The target was a DUF6318 domain-containing protein from Aeromicrobium.

Target sequence: MGTTTGVTMIRRLATAMAVTSLLLAGCSSSPSEEKPSPTATDSPTDAPPTMPELALDDSPAGAEAFVRHWIGVFNASARHGNQEWLGATSSPDCSPCSSYAREFKRLAAEGKSPTSDIWTLREDQLETFEDQSRIAVRAAVDVREGASTNSYLFVFYVGEEGPRRMLDITMEPQ

Starting nanobody (VHH), numbered sequentially along the chain: QVQLQESGGGLVQAGGSLRLSCAASGNISSIFTMGWYRQAPGKEREFVAAIIIGIRTEYADSVKGRFTISRDNAKNTVYLQMNSLKPEDTAVYYCASEDDGYWGQGTQVTVSS

All structures and binding outcomes here were computed, not measured.

## Variant 1: F32M

Binder F32, in CDR1, lay against the target's helical Y100. What F32M did, basically, was leave predicted binding as it was. Methionine kept Y100 and also reached target P96 and I169. A flexible hydrophobic chain could apparently stand in for the ring, but the starting design remained the baseline.

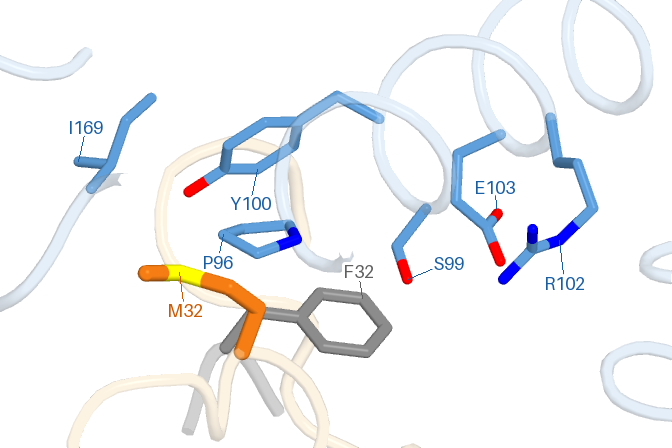
F32M near target P96, Y100 and I169, with the old side chain gray, the new one orange and target residues blue. The close-ups each come from a single predicted structure, whose polar contacts are dashed; the text goes by what most predictions agree on, which may be fewer bonds.

## Variant 2: G54Y

Binder G54, in CDR2, hydrogen-bonded through its backbone to target E145. If G54Y were made, binding would probably be compromised. Tyrosine kept that bond, added a backbone bond to target W119, and packed against W119, V143, Y152, F154 and M171. However, the pose shifted: binder I53 lost target Y152 and M171, and binder R56 lost its salt bridge to target E103. The ring seemed to gain its contacts at its neighbors' expense.

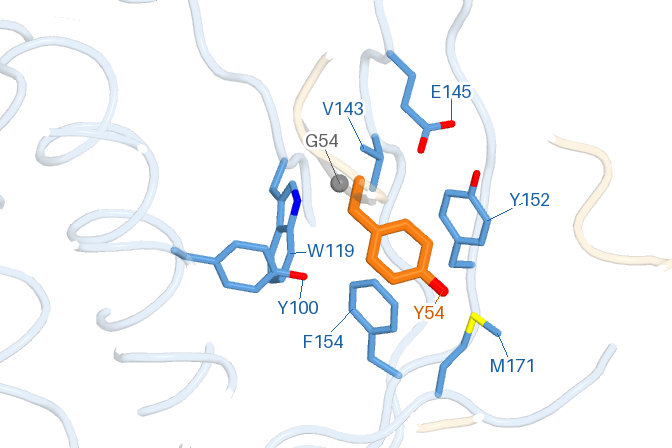
G54Y with target W119, V143, E145, Y152, F154 and M171.

## Variant 3: G54N

The next mutation put a small amide at binder G54, the backbone partner of target E145. Following G54N, the target was predicted to be bound far worse than by the baseline. The variant could not be placed reliably, so contacts offered no explanation. The loop may have depended on glycine's small size or backbone freedom.

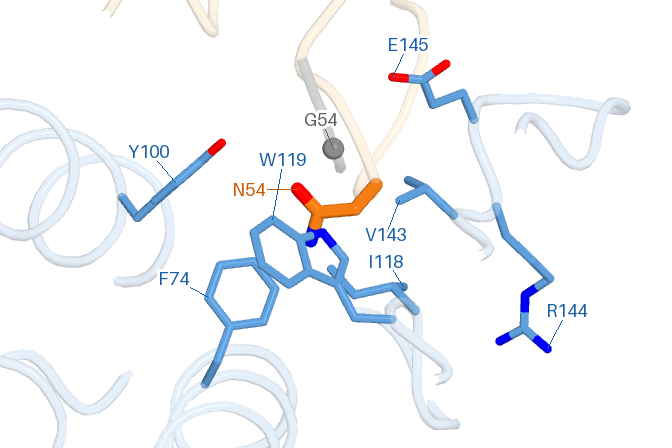
G54N laid onto the earlier design's pose, near target W119, V143 and E145.

## Variant 4: I52L

Binder I52, in CDR2, rested on the target's helical E103. The swap to leucine basically left predicted binding unchanged. In a shifted pose, L52 touched target S99 and Y100 as well as E103. This stretch of helix appeared to accept either aliphatic shape, and the baseline kept isoleucine.

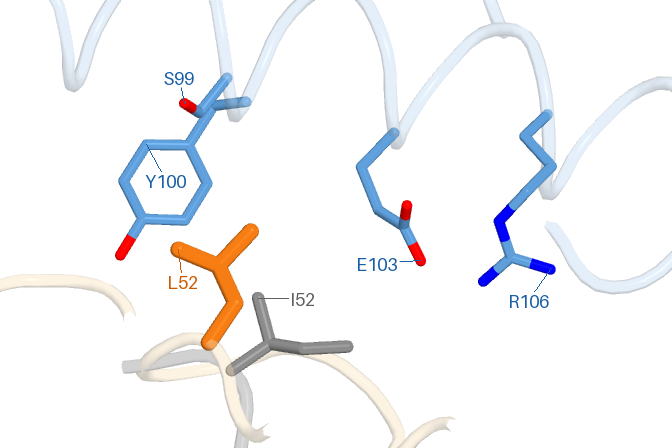
I52L beside target S99, Y100, E103 and R106.

## Variant 5: G54F

Phenylalanine was tried in place of binder G54, whose backbone bonded to target E145. With G54F, binding would probably be weakened. The backbone bonded to target W119 instead, and the ring packed against W119, Y152, F154 and M171. The pose moved, separating binder I53 from target Y152 and M171, and binder I55 from target E103. As with tyrosine, the ring probably took over the surface that I53 had occupied.

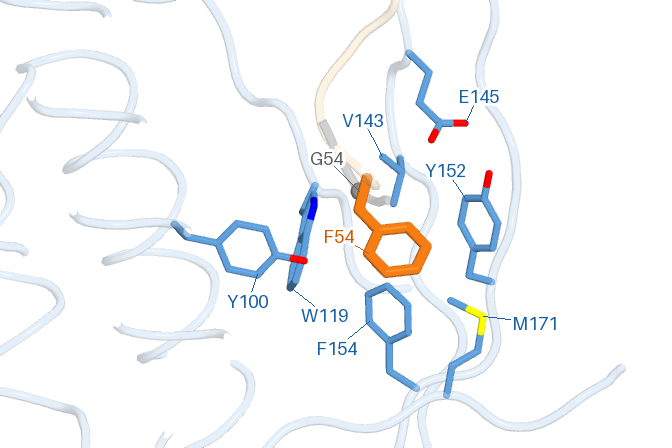
G54F among target W119, E145, Y152, F154 and M171.

## Variant 6: I53Q

Binder I53, in CDR2, made a backbone hydrogen bond to target Y100 and packed against the strand residues Y152 and M171. After I53Q, the target was expected to be bound less well than by the baseline. No dependable pose emerged, although a polar amide was plausibly a poor match for that aromatic and methionine surface.

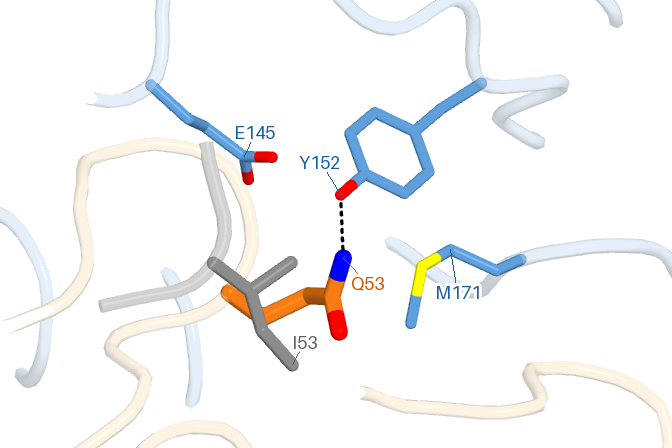
I53Q near target E145, Y152 and M171.

## Variant 7: G54M

This variant placed a long, flexible side chain at binder G54, next to its hydrogen bond with target E145. What G54M did was sharply reduce predicted binding. Its placement was too uncertain to read contacts from. Side-chain flexibility apparently could not substitute for the compactness or backbone freedom of glycine.

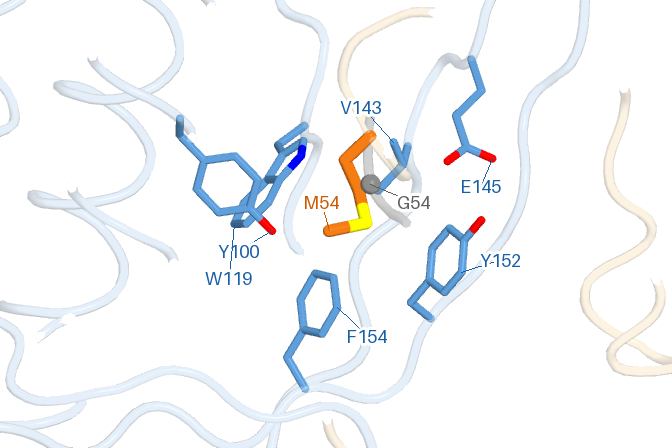
G54M with target Y100, W119, V143, E145, Y152 and F154.

## Variant 8: E58W

Binder E58, in CDR2, formed a salt bridge with target R106 but also sat near the like-charged target E110. If E58W were made, binding would probably be improved. Tryptophan packed against target E103. As the pose shifted, binder F32 reached target W119, binder I52 reached target Y100, and binder R56 moved away from the positive target R106. A broad neutral ring likely suited this helix face of mixed charge better than an acid did. E58W became the baseline.

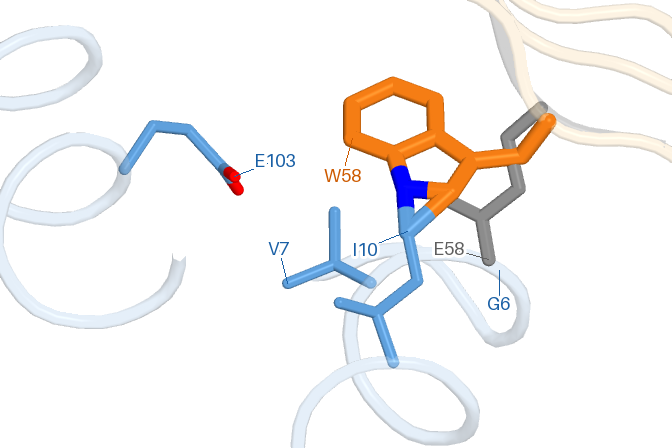
E58W near target E103, with the old binder laid onto the new pose.

## Variant 9: D99V

Binder D99, in CDR3, hydrogen-bonded to target S99. Following D99V, the target was predicted to be bound worse than by the E58W baseline. Valine only grazed target S95, S99 and R102, and the shifted pose brought binder R56 back near target R106. The likely cost was a lost hydrogen bond on a polar surface that offered valine little packing.

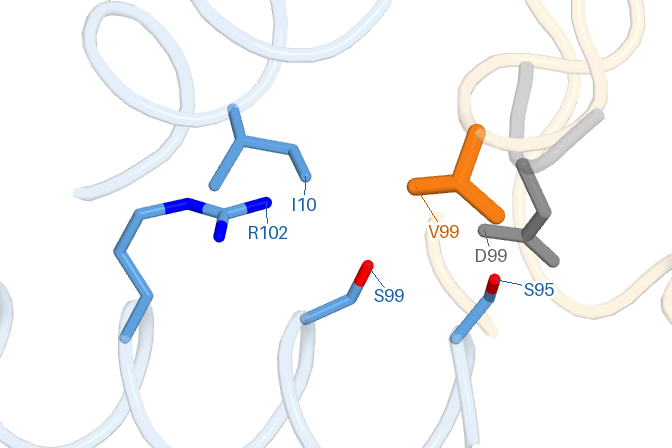
D99V near target S95, S99 and R102.

## Variant 10: E98P

Binder E98, in CDR3, had no consistent partner on the target. E98P essentially left computed binding where it was. Proline found no partner either, but the pose changed. Binder D99 gained a salt bridge to target R102, while binder F32 lost target W119 and binder I55 lost target L107. These changes may have offset one another, and the mutation was not kept.

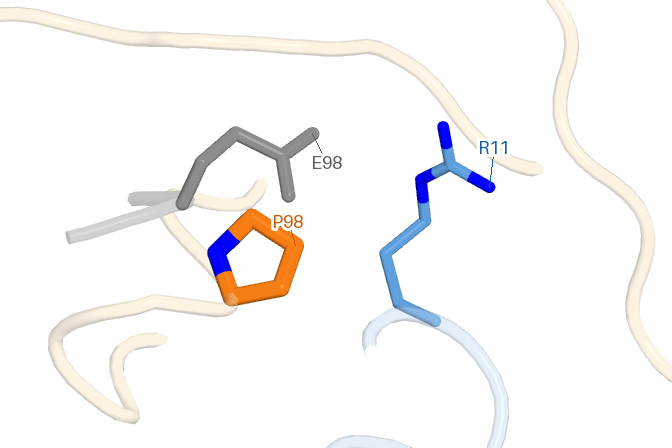
E98P near target R11, with the old binder laid onto the new pose.

## Variant 11: T33V

Binder T33, in CDR1, just brushed target S99. With T33V, binding would probably be untouched. Valine made the same marginal contact, and a shift in pose brought binder E98 against target V7. The threonine hydroxyl seemed to contribute little, since a methyl group served as well. The baseline stayed at E58W.

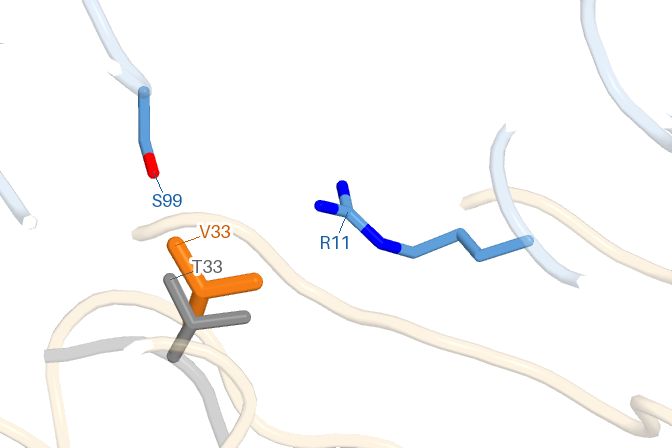
T33V with target R11 and S99.

## Variant 12: I53T

Threonine replaced binder I53, which bonded through its backbone to target Y100 and lay against Y152 and M171. After this mutation, predicted binding fell below that of the baseline. T53 retained the backbone bond and Y152, but no longer reached M171. Together with I53Q, this suggested that the position needed a hydrophobic side chain large enough to cover both strand residues.

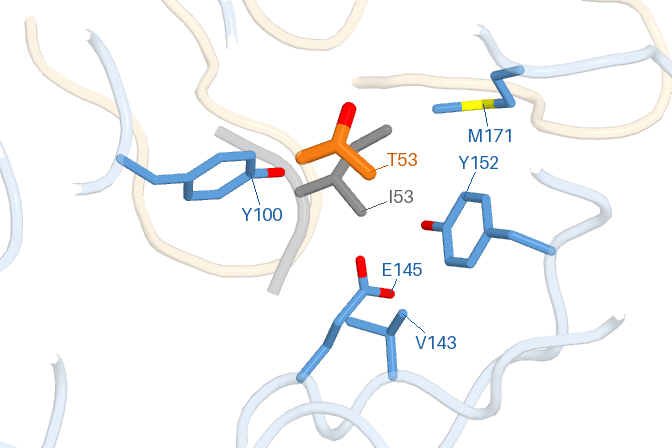
I53T near target Y100, Y152 and M171.

## Variant 13: G54S

Serine was a small addition at binder G54, whose backbone bonded to target E145. What G54S did, basically, was reduce predicted binding. S54 hydrogen-bonded to target W119, but the E145 bond was gone, and moving binder R56 away from the like-charged target K112 did not compensate. Small, large, polar and hydrophobic replacements had now all fared worse, which pointed to a need for glycine itself, perhaps for the loop's backbone geometry.

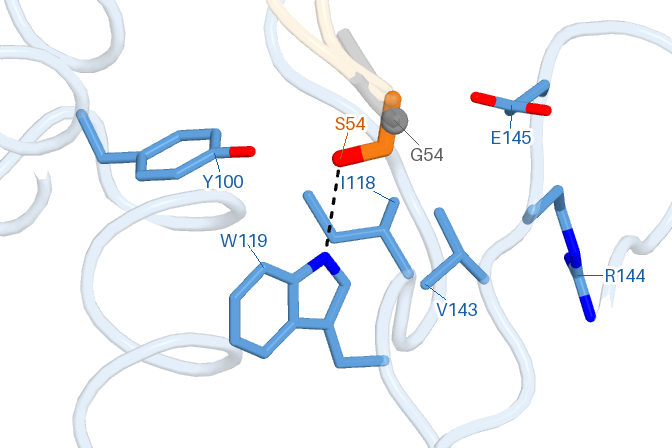
G54S near target W119, V143, R144 and E145.

## Variant 14: N27D

Binder N27, in CDR1, made no lasting contact with the target. If N27D were made, binding would probably be strengthened. Aspartate made no lasting contact either, but the pose shifted. Binder S30 gained hydrogen bonds to target D168 and the backbone of I169, and binder I53 reached target F154. Meanwhile, binder F32, I55 and N73 lost target W119, L107 and Y152, respectively. The effect looked indirect, possibly a reseating of CDR1 along the target strand, though the contacts did not show how aspartate caused it. N27D/E58W became the baseline.

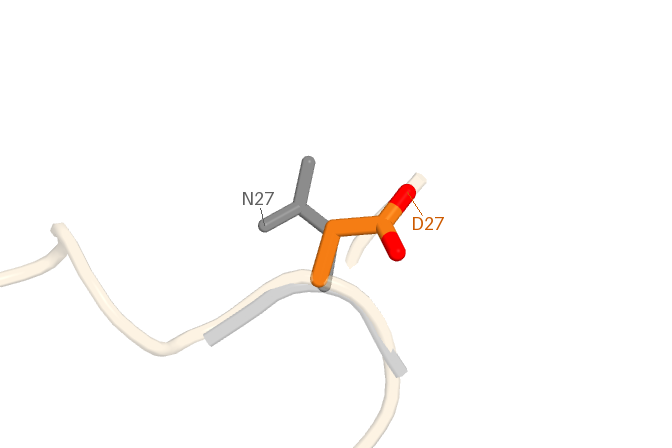
N27D with the old binder laid onto the new pose and no target residue close enough to be drawn.

## Variant 15: D100I

Binder D100, in CDR3, hydrogen-bonded to the target's helical S95. Following D100I, the target was predicted to be bound much worse than by the baseline. Isoleucine held no stable contact, and binder S30 lost its bond to the backbone of target I169. The aspartate probably served as a polar anchor that also helped keep CDR1 in place.

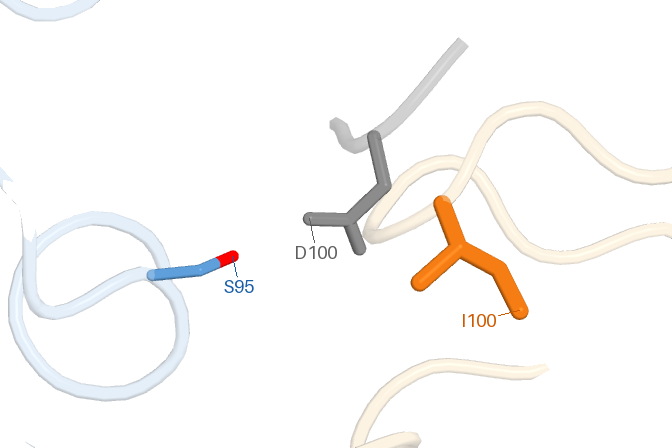
D100I beside target S95.

## Variant 16: W58E

Binder W58 lay against target E103 and R106, and W58E restored the starting residue. What the reversion did was greatly reduce predicted binding. Glutamate regained the salt bridge to target R106 but sat close to both E103 and E110. Binder I52 also lost target S99, and the binder's framework N73 lost target M171. In agreement with E58W, the salt bridge seemed unable to make up for acidic neighbors and lost ring packing.

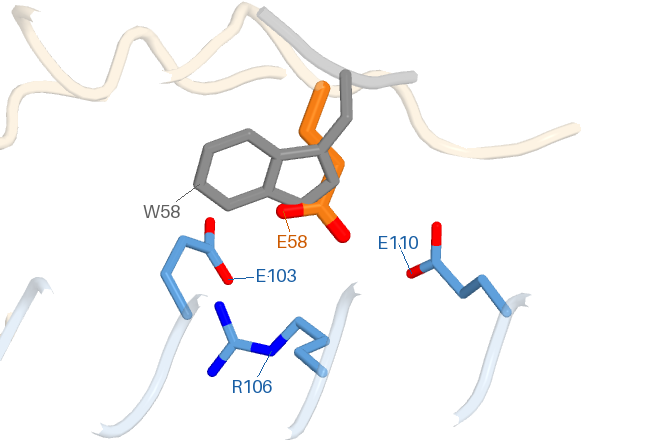
W58E with target E103, R106 and E110.

## Variant 17: S29L

Binder S29, in CDR1, sat against the target's strand residue T170. If S29L were made, binding would probably be severely compromised. Leucine still touched T170, but binder S30 lost its bond to the backbone of target I169, and binder I52 lost target S99. The extra bulk may have pushed CDR1 off its close fit with the strand.

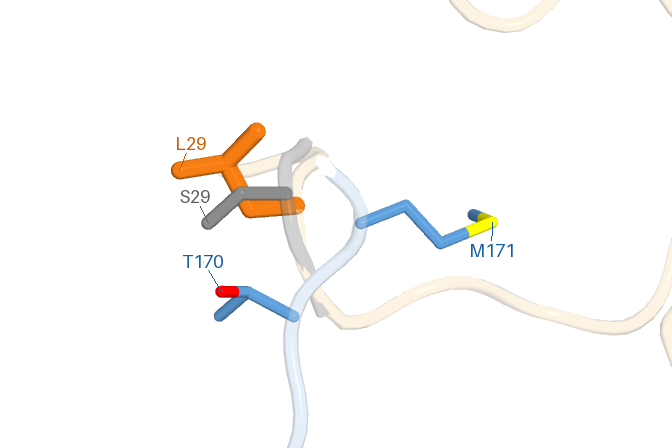
S29L next to target T170 and M171.

## Overall best design

The best design carried N27D/E58W. It was predicted to bind far better than the starting nanobody, with moderate confidence in the modelled interface.

Final sequence: QVQLQESGGGLVQAGGSLRLSCAASGDISSIFTMGWYRQAPGKEREFVAAIIIGIRTWYADSVKGRFTISRDNAKNTVYLQMNSLKPEDTAVYYCASEDDGYWGQGTQVTVSS

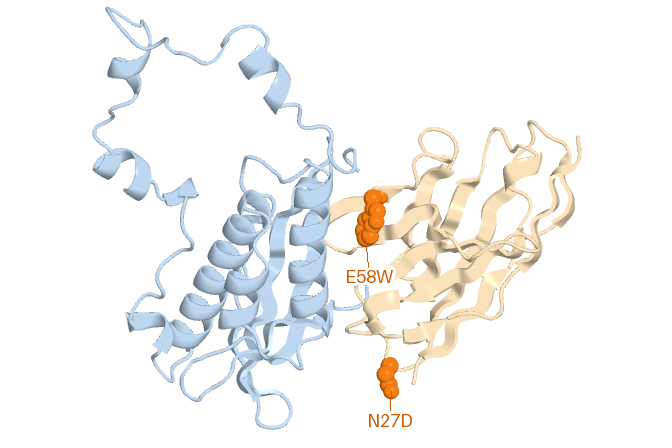
The whole final complex, with the target pale blue, the binder pale orange and the side chains that differ from the start as orange spheres.

## What the predictions favored

The predictions favored a hydrophobic center around target Y100 and the adjoining strands. Binder F32 covered target P96, Y100, F154 and I169 through M171, while binder I53 covered target Y152 and F154 along with M171, and binder I55 met target F74, Y100 and F104. Methionine was tolerated at binder position 32 and leucine at 52, but polar residues at 53 were disfavored. Binder position 54 called for glycine, whose backbone bonded to target W119 and E145. Aromatic rings there added contacts yet lowered predicted binding.

On the charged helix face, the predictions preferred tryptophan over glutamate at binder position 58, lying across target E103 and R106. Binder R56 formed salt bridges with target E103 and E110, though it was never mutated directly.

At the edges, small or polar residues were favored: serine rather than leucine at binder 29, beside the hydrogen bonds from binder S30 to target D168 and I169, and aspartates at binder 99 and 100, facing target S99, R102 and S95. Aspartate at binder 27 helped without a direct contact. The changes to avoid were a side chain at binder 54, polarity at 53, an acid at 58, bulk at 29, and hydrophobic replacements for the aspartates at 99 and 100.